# Designing a minibinder against the sigma factor sigV

The starting design is a 63-residue minibinder that lays two helices against sigV, an RNA polymerase sigma factor from Oscillospiraceae.

Target sequence, possibly a single domain: MGCSDLDSIAKDNMQRLYANAFMLLGSKHDAEDAAEEAIYQLYRRKPEFESDEHARAWLIRVTVNAALKQLRRRKFISDNSENELDAAAVDFDFSDRSDIIKAVHSLPTKLRTVIMLYYYDDMSSSEISRLLKIPQSTVTTRLSRGRKALKELLKGEYDYE

Starting binder: MDESDKMFKELKKALIKLMEKMDKLEEEMEEDGDDDAKGLEPIVKPDLSIAFRAAMALFMALQ

Modelled complex:
């Protein structure tokens, strides 16, 4: 009974993969696509997992990579500059009770990406630097700016209501 | 107020407090030593990670 079969692995992780992609992408449709890509890779590669935790970590990393690929394409297609404050096409189908999620999705994409990789996906700044192909000092700066921006977004909605 | 609204409000307060703690620590490290600033973030990081994951888990449960 070491590791579950592929169908059980997919079923047990789909919501988690979607949630992770949604935090990064801010779009239900795009998050579904990223999670589905990871499931496609699961069935295509049929990896040998040592445990359900190994399978979960693998699926999360594939989902994150799929989401980052989408973010890179958005930058290329839109020809966005470093100064553009484009929070990717964020889909706000949610009720107001999701103030935290709304605040995260209001962050500029470059800041949201490092915040979520570092805090939600528990990656180190050096891992993020390698994954995004940016200097580690840039990761650290974006984390600091992202925290401060997110704090102000959360305080603004809390303090003024 | 139902339980989910109370939980979101508490998580929001916790996130704000944790981010203020991190900002204060960064400010102190810049004053004393630049290379050590990123050495203190792993001390606060687990609490922030827990708060973000809890907020997302609660959000998914309410969809």
């Amino acid at each position: 009974m070491g590791c579950s079969d592929l169908d059980s692995i997919a079923k047990d992780n789909m919501q988690r993969l979607y949630a992770n992609a949604f935090m990064l992408l801010g779009s239900k449709h795009d998050a579904e696509d990223a999670a589905e890509e990871a499931i496609y890779q699961l069935y295509r590669r049929k990896p040998e997992f040592e445990s359900d935790e190994h399978a979960r970590a693998w699926l999360i990393r594939v989902t994150v990579n799929a989401a980052l690929k989408q973010l890179r394409r958005r930058k290329f297609i839109s020809d966005n500059s470093e100064n553009e404050l484009d929070a990717a096409a964020v889909d706000f189908d949610f009720s107001d009770r999701s103030d935290i999620i709304k605040a995260v999705h209001s962050l500029p994409t470059k800041l949201r990406t490092v915040i979520m990789l570092y805090y939600y996906d528990d990656m180190s700044s050096s891992e993020i630097s390698r994954l995004l192909k940016i200097p580690q000092s840039t990761v650290t700066t974006r984390l600091s700016r992202g925290r401060k921006a997110l704090k102000e977004l959360l305080k603004g909605e809390y303090d003024y209501e | 107020m139902d339980e989910s609204d109370k939980m979101f409000k508490e998580l929001k307060k916790a996130l704000i407090k944790l981010m203020e703690k991190m900002d204060k620590l960064e400010e102190e490290m810049e004053e004393d030593g630049d290379d050590d600033a990123k050495g203190l973030e792993p001390i606060v990081k687990p609490d922030l990670s827990i708060a973000f994951r809890a907020a997302m888990a609660l959000f998914m449960a309410l969809q």

The binder's first helix runs past target I100 and along the lysine-rich stretch from R147 to K155. Its second helix meets target Y119 and Y120 and continues toward target Y18 and F22. Nothing here is measured in a lab: the structures are computed, and each effect is judged from how a prediction rates the interface.

## Candidate 1: L48M

Binder L48, in the second helix, rests against target Y119. With methionine there, predicted affinity rises over the starting design, and this becomes the current lead. M48 keeps the same partner, while binder F52 gains contact with target I100. A longer, more flexible side chain may settle better against the ring, though the contacts offer no clear explanation.

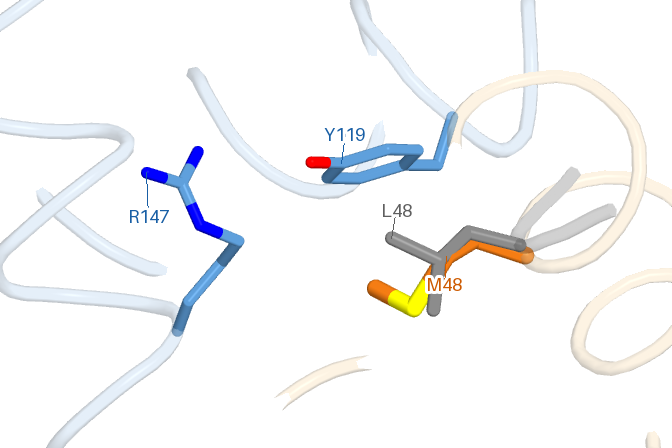
L48M beside target Y119 and R147, with the old side chain gray, the new one orange and target residues blue. These views use one predicted model apiece and draw its polar contacts as dashes; the discussion ignores those that don't recur across predictions.

## Candidate 2: K13E

This substitution reverses the charge of binder K13, a first-helix residue lying against target Y158. The candidate comes out level in the prediction, so the current lead stays. E13 finds no lasting partner, suggesting that the tyrosine contact is worth little.

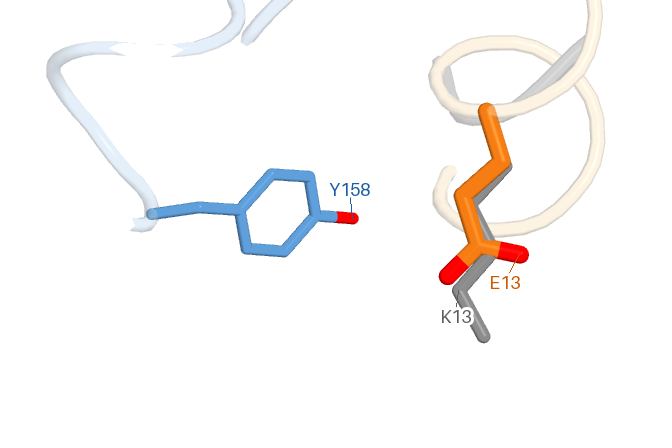
K13E and target Y158.

## Candidate 3: S49I

Binder S49 hydrogen-bonds to the backbone of target Y119. Isoleucine is favored by the calculation and joins M48 in the current lead. The hydrogen bond goes, but I49 leans against target Y119 and D122. Covering this surface with a larger nonpolar group probably repays the loss of a bond that water could also supply.

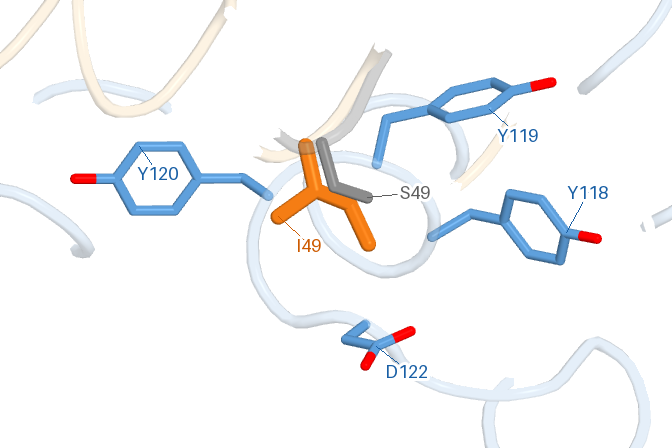
S49I with target Y118, Y119, Y120 and D122.

## Candidate 4: K13E

The charge reversal returns, now alongside M48 and I49, with binder K13 still touching target Y158 beforehand. Predicted affinity is essentially unchanged, and the substitution is not kept. Again the glutamate makes no persistent contact, so this position seems peripheral in both backgrounds.

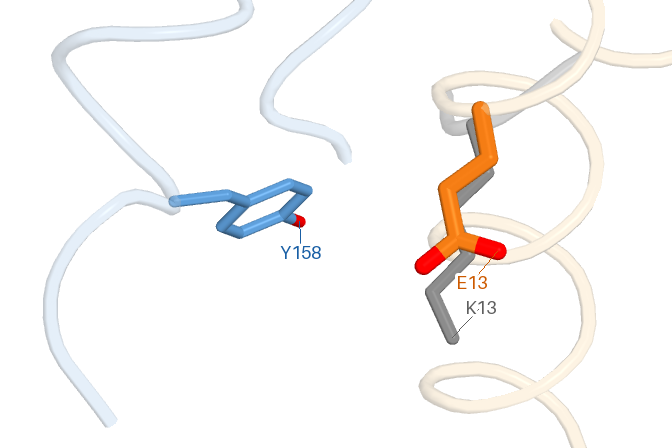
K13E near target Y158.

## Candidate 5: K12R/I16E/I49M

Binder K12 forms a salt bridge with target D99 and touches I100, L154 and Y158. Binder I16 sits against target L154 and K155, and binder I49 against target Y119 and D122. Predicted affinity falls far below that of the current lead. The binder can no longer be placed reliably, so there are no new contacts to read. A charge in place of nonpolar I16 is the most drastic chemical change, but this candidate cannot separate the three.

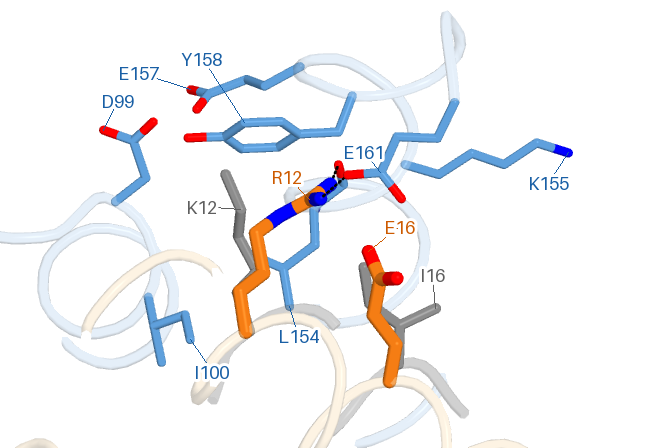
K12R and I16E with target residues including D99, I100, L154 and K155.

## Candidate 6: R53Q/F59Y/M60L

In the second helix, binder R53 touches target Y120 and hydrogen-bonds to its backbone. Binder F59 meets target F22 and I101, and binder M60 meets target Q15, Y18 and A19. The calculation has no real preference, and the current lead stands. Q53 and L60 reproduce the old contacts, Y59 adds target S98, and binder Q63 gains a hydrogen bond to target K28. The interface may simply be preserved, although opposing effects could cancel.

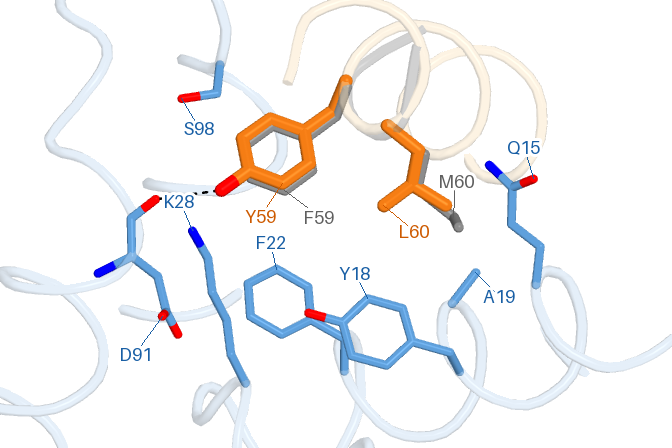
F59Y and M60L with target residues including Q15, Y18, A19, F22 and S98.

## Candidate 7: K12A/K13I/M48S

These substitutions replace binder K12, which pairs with target D99; binder K13, beside target Y158; and binder M48, on target Y119. The candidate comes out far behind in the prediction and is dropped. No trustworthy binding arrangement emerges. Shortening K12 and M48 plausibly removes a salt bridge and nonpolar contact from both helices at once, but no single substitution can be blamed.

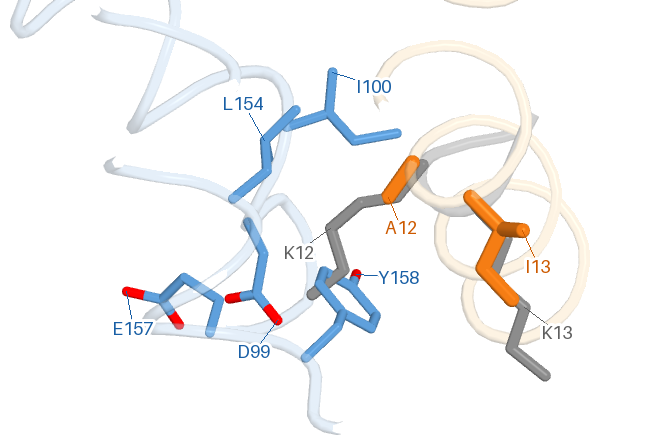
K12A and K13I with target D99, I100, L154, E157 and Y158.

## Candidate 8: F52L

Binder F52 reaches into a hydrophobic pocket formed by target V104, M116, Y119 and L150. Predicted affinity is much lower with leucine, so the phenylalanine stays. L52 reaches only target Y119. Elsewhere, binder D23 loses a salt bridge to target K148, and binder R53 comes close to the like-charged target R16. Leucine is probably too small to fill the pocket and hold the binder in register.

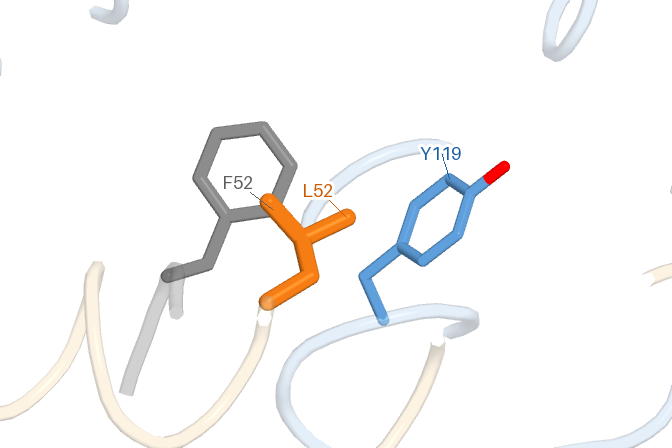
F52L beside target Y119, with the old binder superimposed on the new pose.

## Candidate 9: L11I/K13E/F59Y

Binder L11 only grazes target I100, binder K13 lies against target Y158, and binder F59 contacts target F22 and I101. This combination comes out ahead in the prediction, and all three substitutions enter the current lead.

I11 now sits properly against target I100, while E13 has no stable partner. Y59 keeps the phenylalanine's contacts, adds the target loop residues D96 and R97, and hydrogen-bonds to D96. Since K13E alone made no difference, I11 and Y59 are the likelier contributors. Neither is isolated, however, and Y59 appeared in candidate 6 without that bond or any net gain.

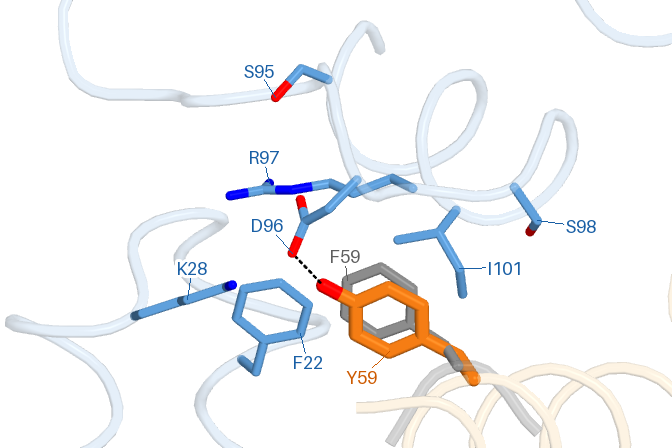
F59Y with target residues including F22, D96, R97 and I101.

## Candidate 10: M19I

Binder M19, in the first helix, nestles among target R147, L150 and K151. With isoleucine, predicted affinity holds about steady, and the current lead is retained. I19 keeps those partners, though binder L15 loses touch with target I100. The target's leucine and the aliphatic stems of its basic residues apparently accept a branched side chain too.

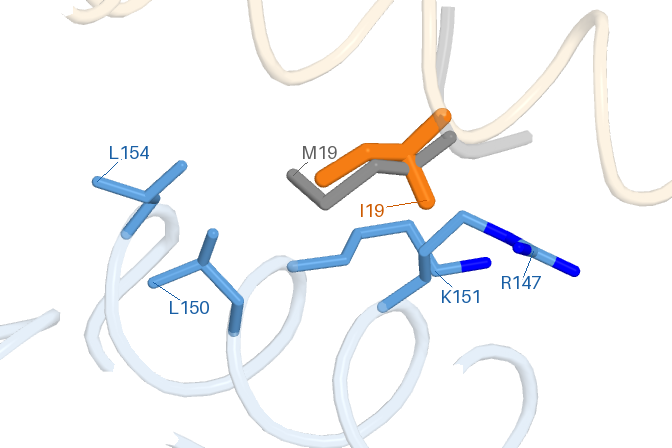
M19I among target R147, L150, K151 and L154.

## Candidate 11: M56F

Binder M56 fits between target A19, F22, M23 and Y120. The calculation disfavors phenylalanine here, so methionine remains. F56 keeps target M23 and Y120 and gains I101, but loses A19 and F22. A rigid ring probably cannot follow this recess as a flexible chain does.

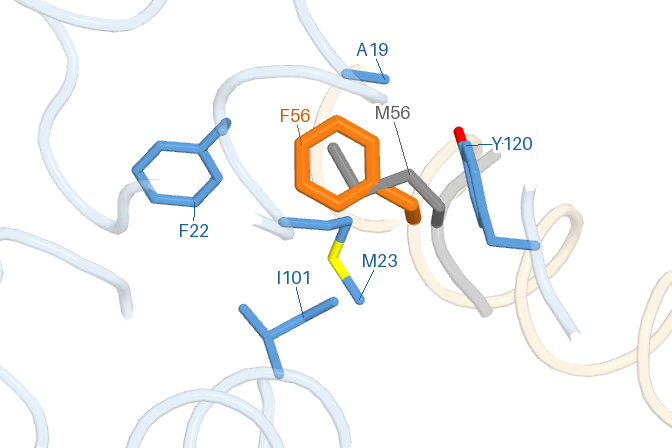
M56F with target A19, F22, M23, I101 and Y120.

## Candidate 12: I16E

Binder I16, which covers target L154 and K155, is now substituted by itself. Predicted affinity falls sharply, and the current lead stays. The model offers no dependable placement of the binder. A glutamate might seem to suit the nearby lysine, but pressing a carboxylate against L154 likely costs more than any charge pairing returns. This substitution could also account for candidate 5, leaving K12R and I49M unjudged.

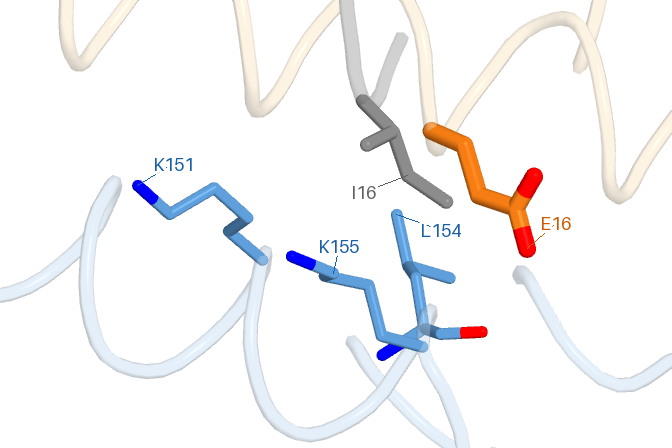
I16E near target K151, L154 and K155, with the variant superimposed on the earlier design's pose.

## Candidate 13: M19L

Leucine takes its turn at binder M19, against target R147, L150 and K151. It is neither favored nor disfavored by the calculation and is not carried forward. L19 meets the same residues, while binder E20 and D23 lose some packing against target K151 and K148, respectively. As with isoleucine, medium-sized nonpolar bulk seems to matter more than exact shape.

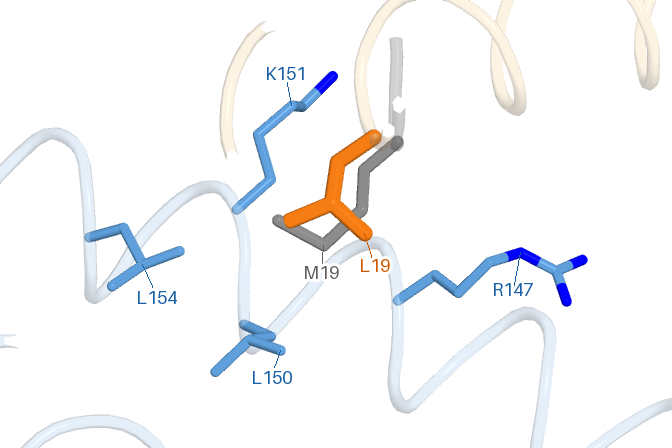
M19L among target R147, L150, K151 and L154.

## Candidate 14: E26D/A55R/Y59L

Binder E26 hydrogen-bonds to target S144 and forms a salt bridge with R147. Binder A55 sits against target I100, and binder Y59 spans target F22, D96, R97 and I101. In the prediction, the candidate falls far behind the current lead, and its position on the target becomes uncertain. Arginine may be too large and charged for the alanine's place, aspartate has less reach, and leucine lacks the tyrosine's hydroxyl. Any of these could contribute.

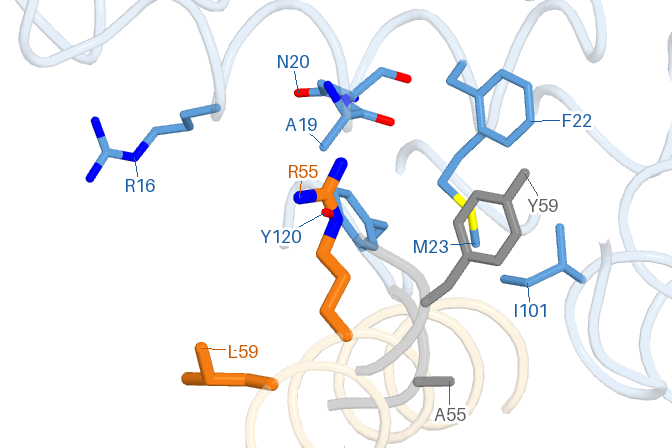
Y59L and A55R near target residues including F22, M23, I101 and Y120, with the variant superimposed on the earlier design's pose.

## Candidate 15: E20Q

Binder E20 lies along target K151 and forms a salt bridge with K155. Predicted affinity is lower with glutamine, which is not adopted. Q20 makes only marginal contact with either lysine. Because the two side chains are nearly the same size, the missing negative charge is the likely cause.

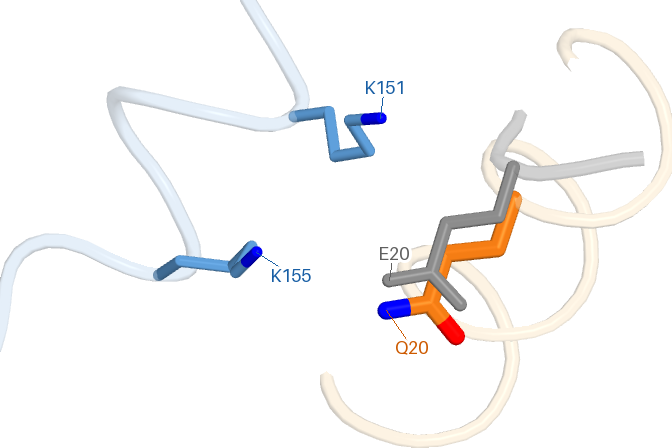
E20Q with target K151 and K155.

## Candidate 16: M22D

Binder M22 rests along target R147. With aspartate, the candidate comes out behind in the prediction, so the current lead is unchanged. D22 retains the contact, forms a salt bridge with R147 and hydrogen-bonds to target Y119. These bonds may not repay the cost of stripping water from a carboxylate and losing methionine's nonpolar surface, especially as binder E26 already pairs with that arginine.

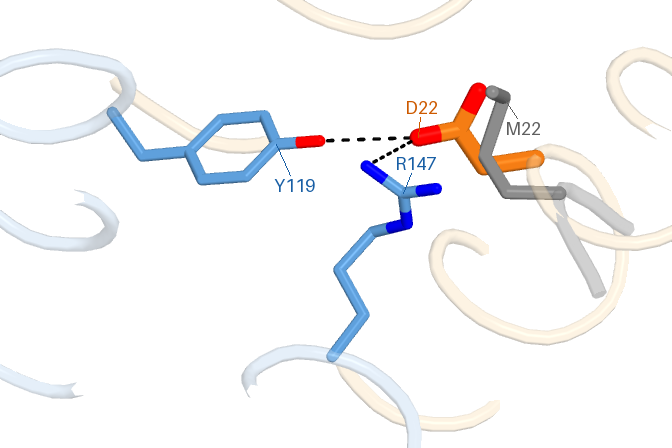
M22D with target Y119 and R147.

## What sigV wants from a binder

The best design overall is candidate 9, which carries L11I/K13E/L48M/S49I/F59Y. Its predicted affinity is much higher than that of the starting design, and its interface is modelled with confidence.

Final binder: MDESDKMFKEIKEALIKLMEKMDKLEEEMEEDGDDDAKGLEPIVKPDMIIAFRAAMALYMALQ

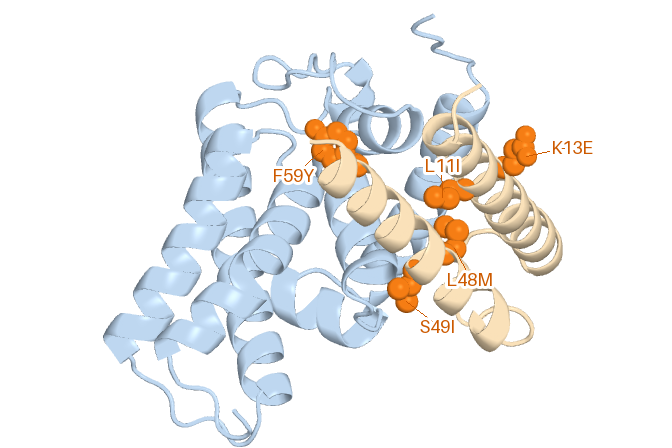
The final complex, with the target pale blue, the binder pale orange and side chains that differ from the start as orange spheres.

The predictions favor a hydrophobic center with well-fitted side chains. On the binder, that means F52 filling the pocket by target M116 and L150, I16 covering target L154, and flexible M56 beside target F22. Binder M48 and I49 are preferred against target Y119. Binder I11 near target I100 and Y59 near target D96 are supported only as part of a combination. Binder position 19 accepts methionine, isoleucine or leucine, and position 13 takes either charge.

Around that center, the calculations favor an acid at binder position 20, facing target K155. Binder K12, D23, E26 and K45 also form modelled salt bridges, though none is tested alone. The predictions argue against shrinking F52, putting a rigid ring at binder position 56, or neutralizing E20. They also disfavor acids at binder positions 16 and 22, where a nearby positive charge on the target appears to be no substitute for nonpolar contact.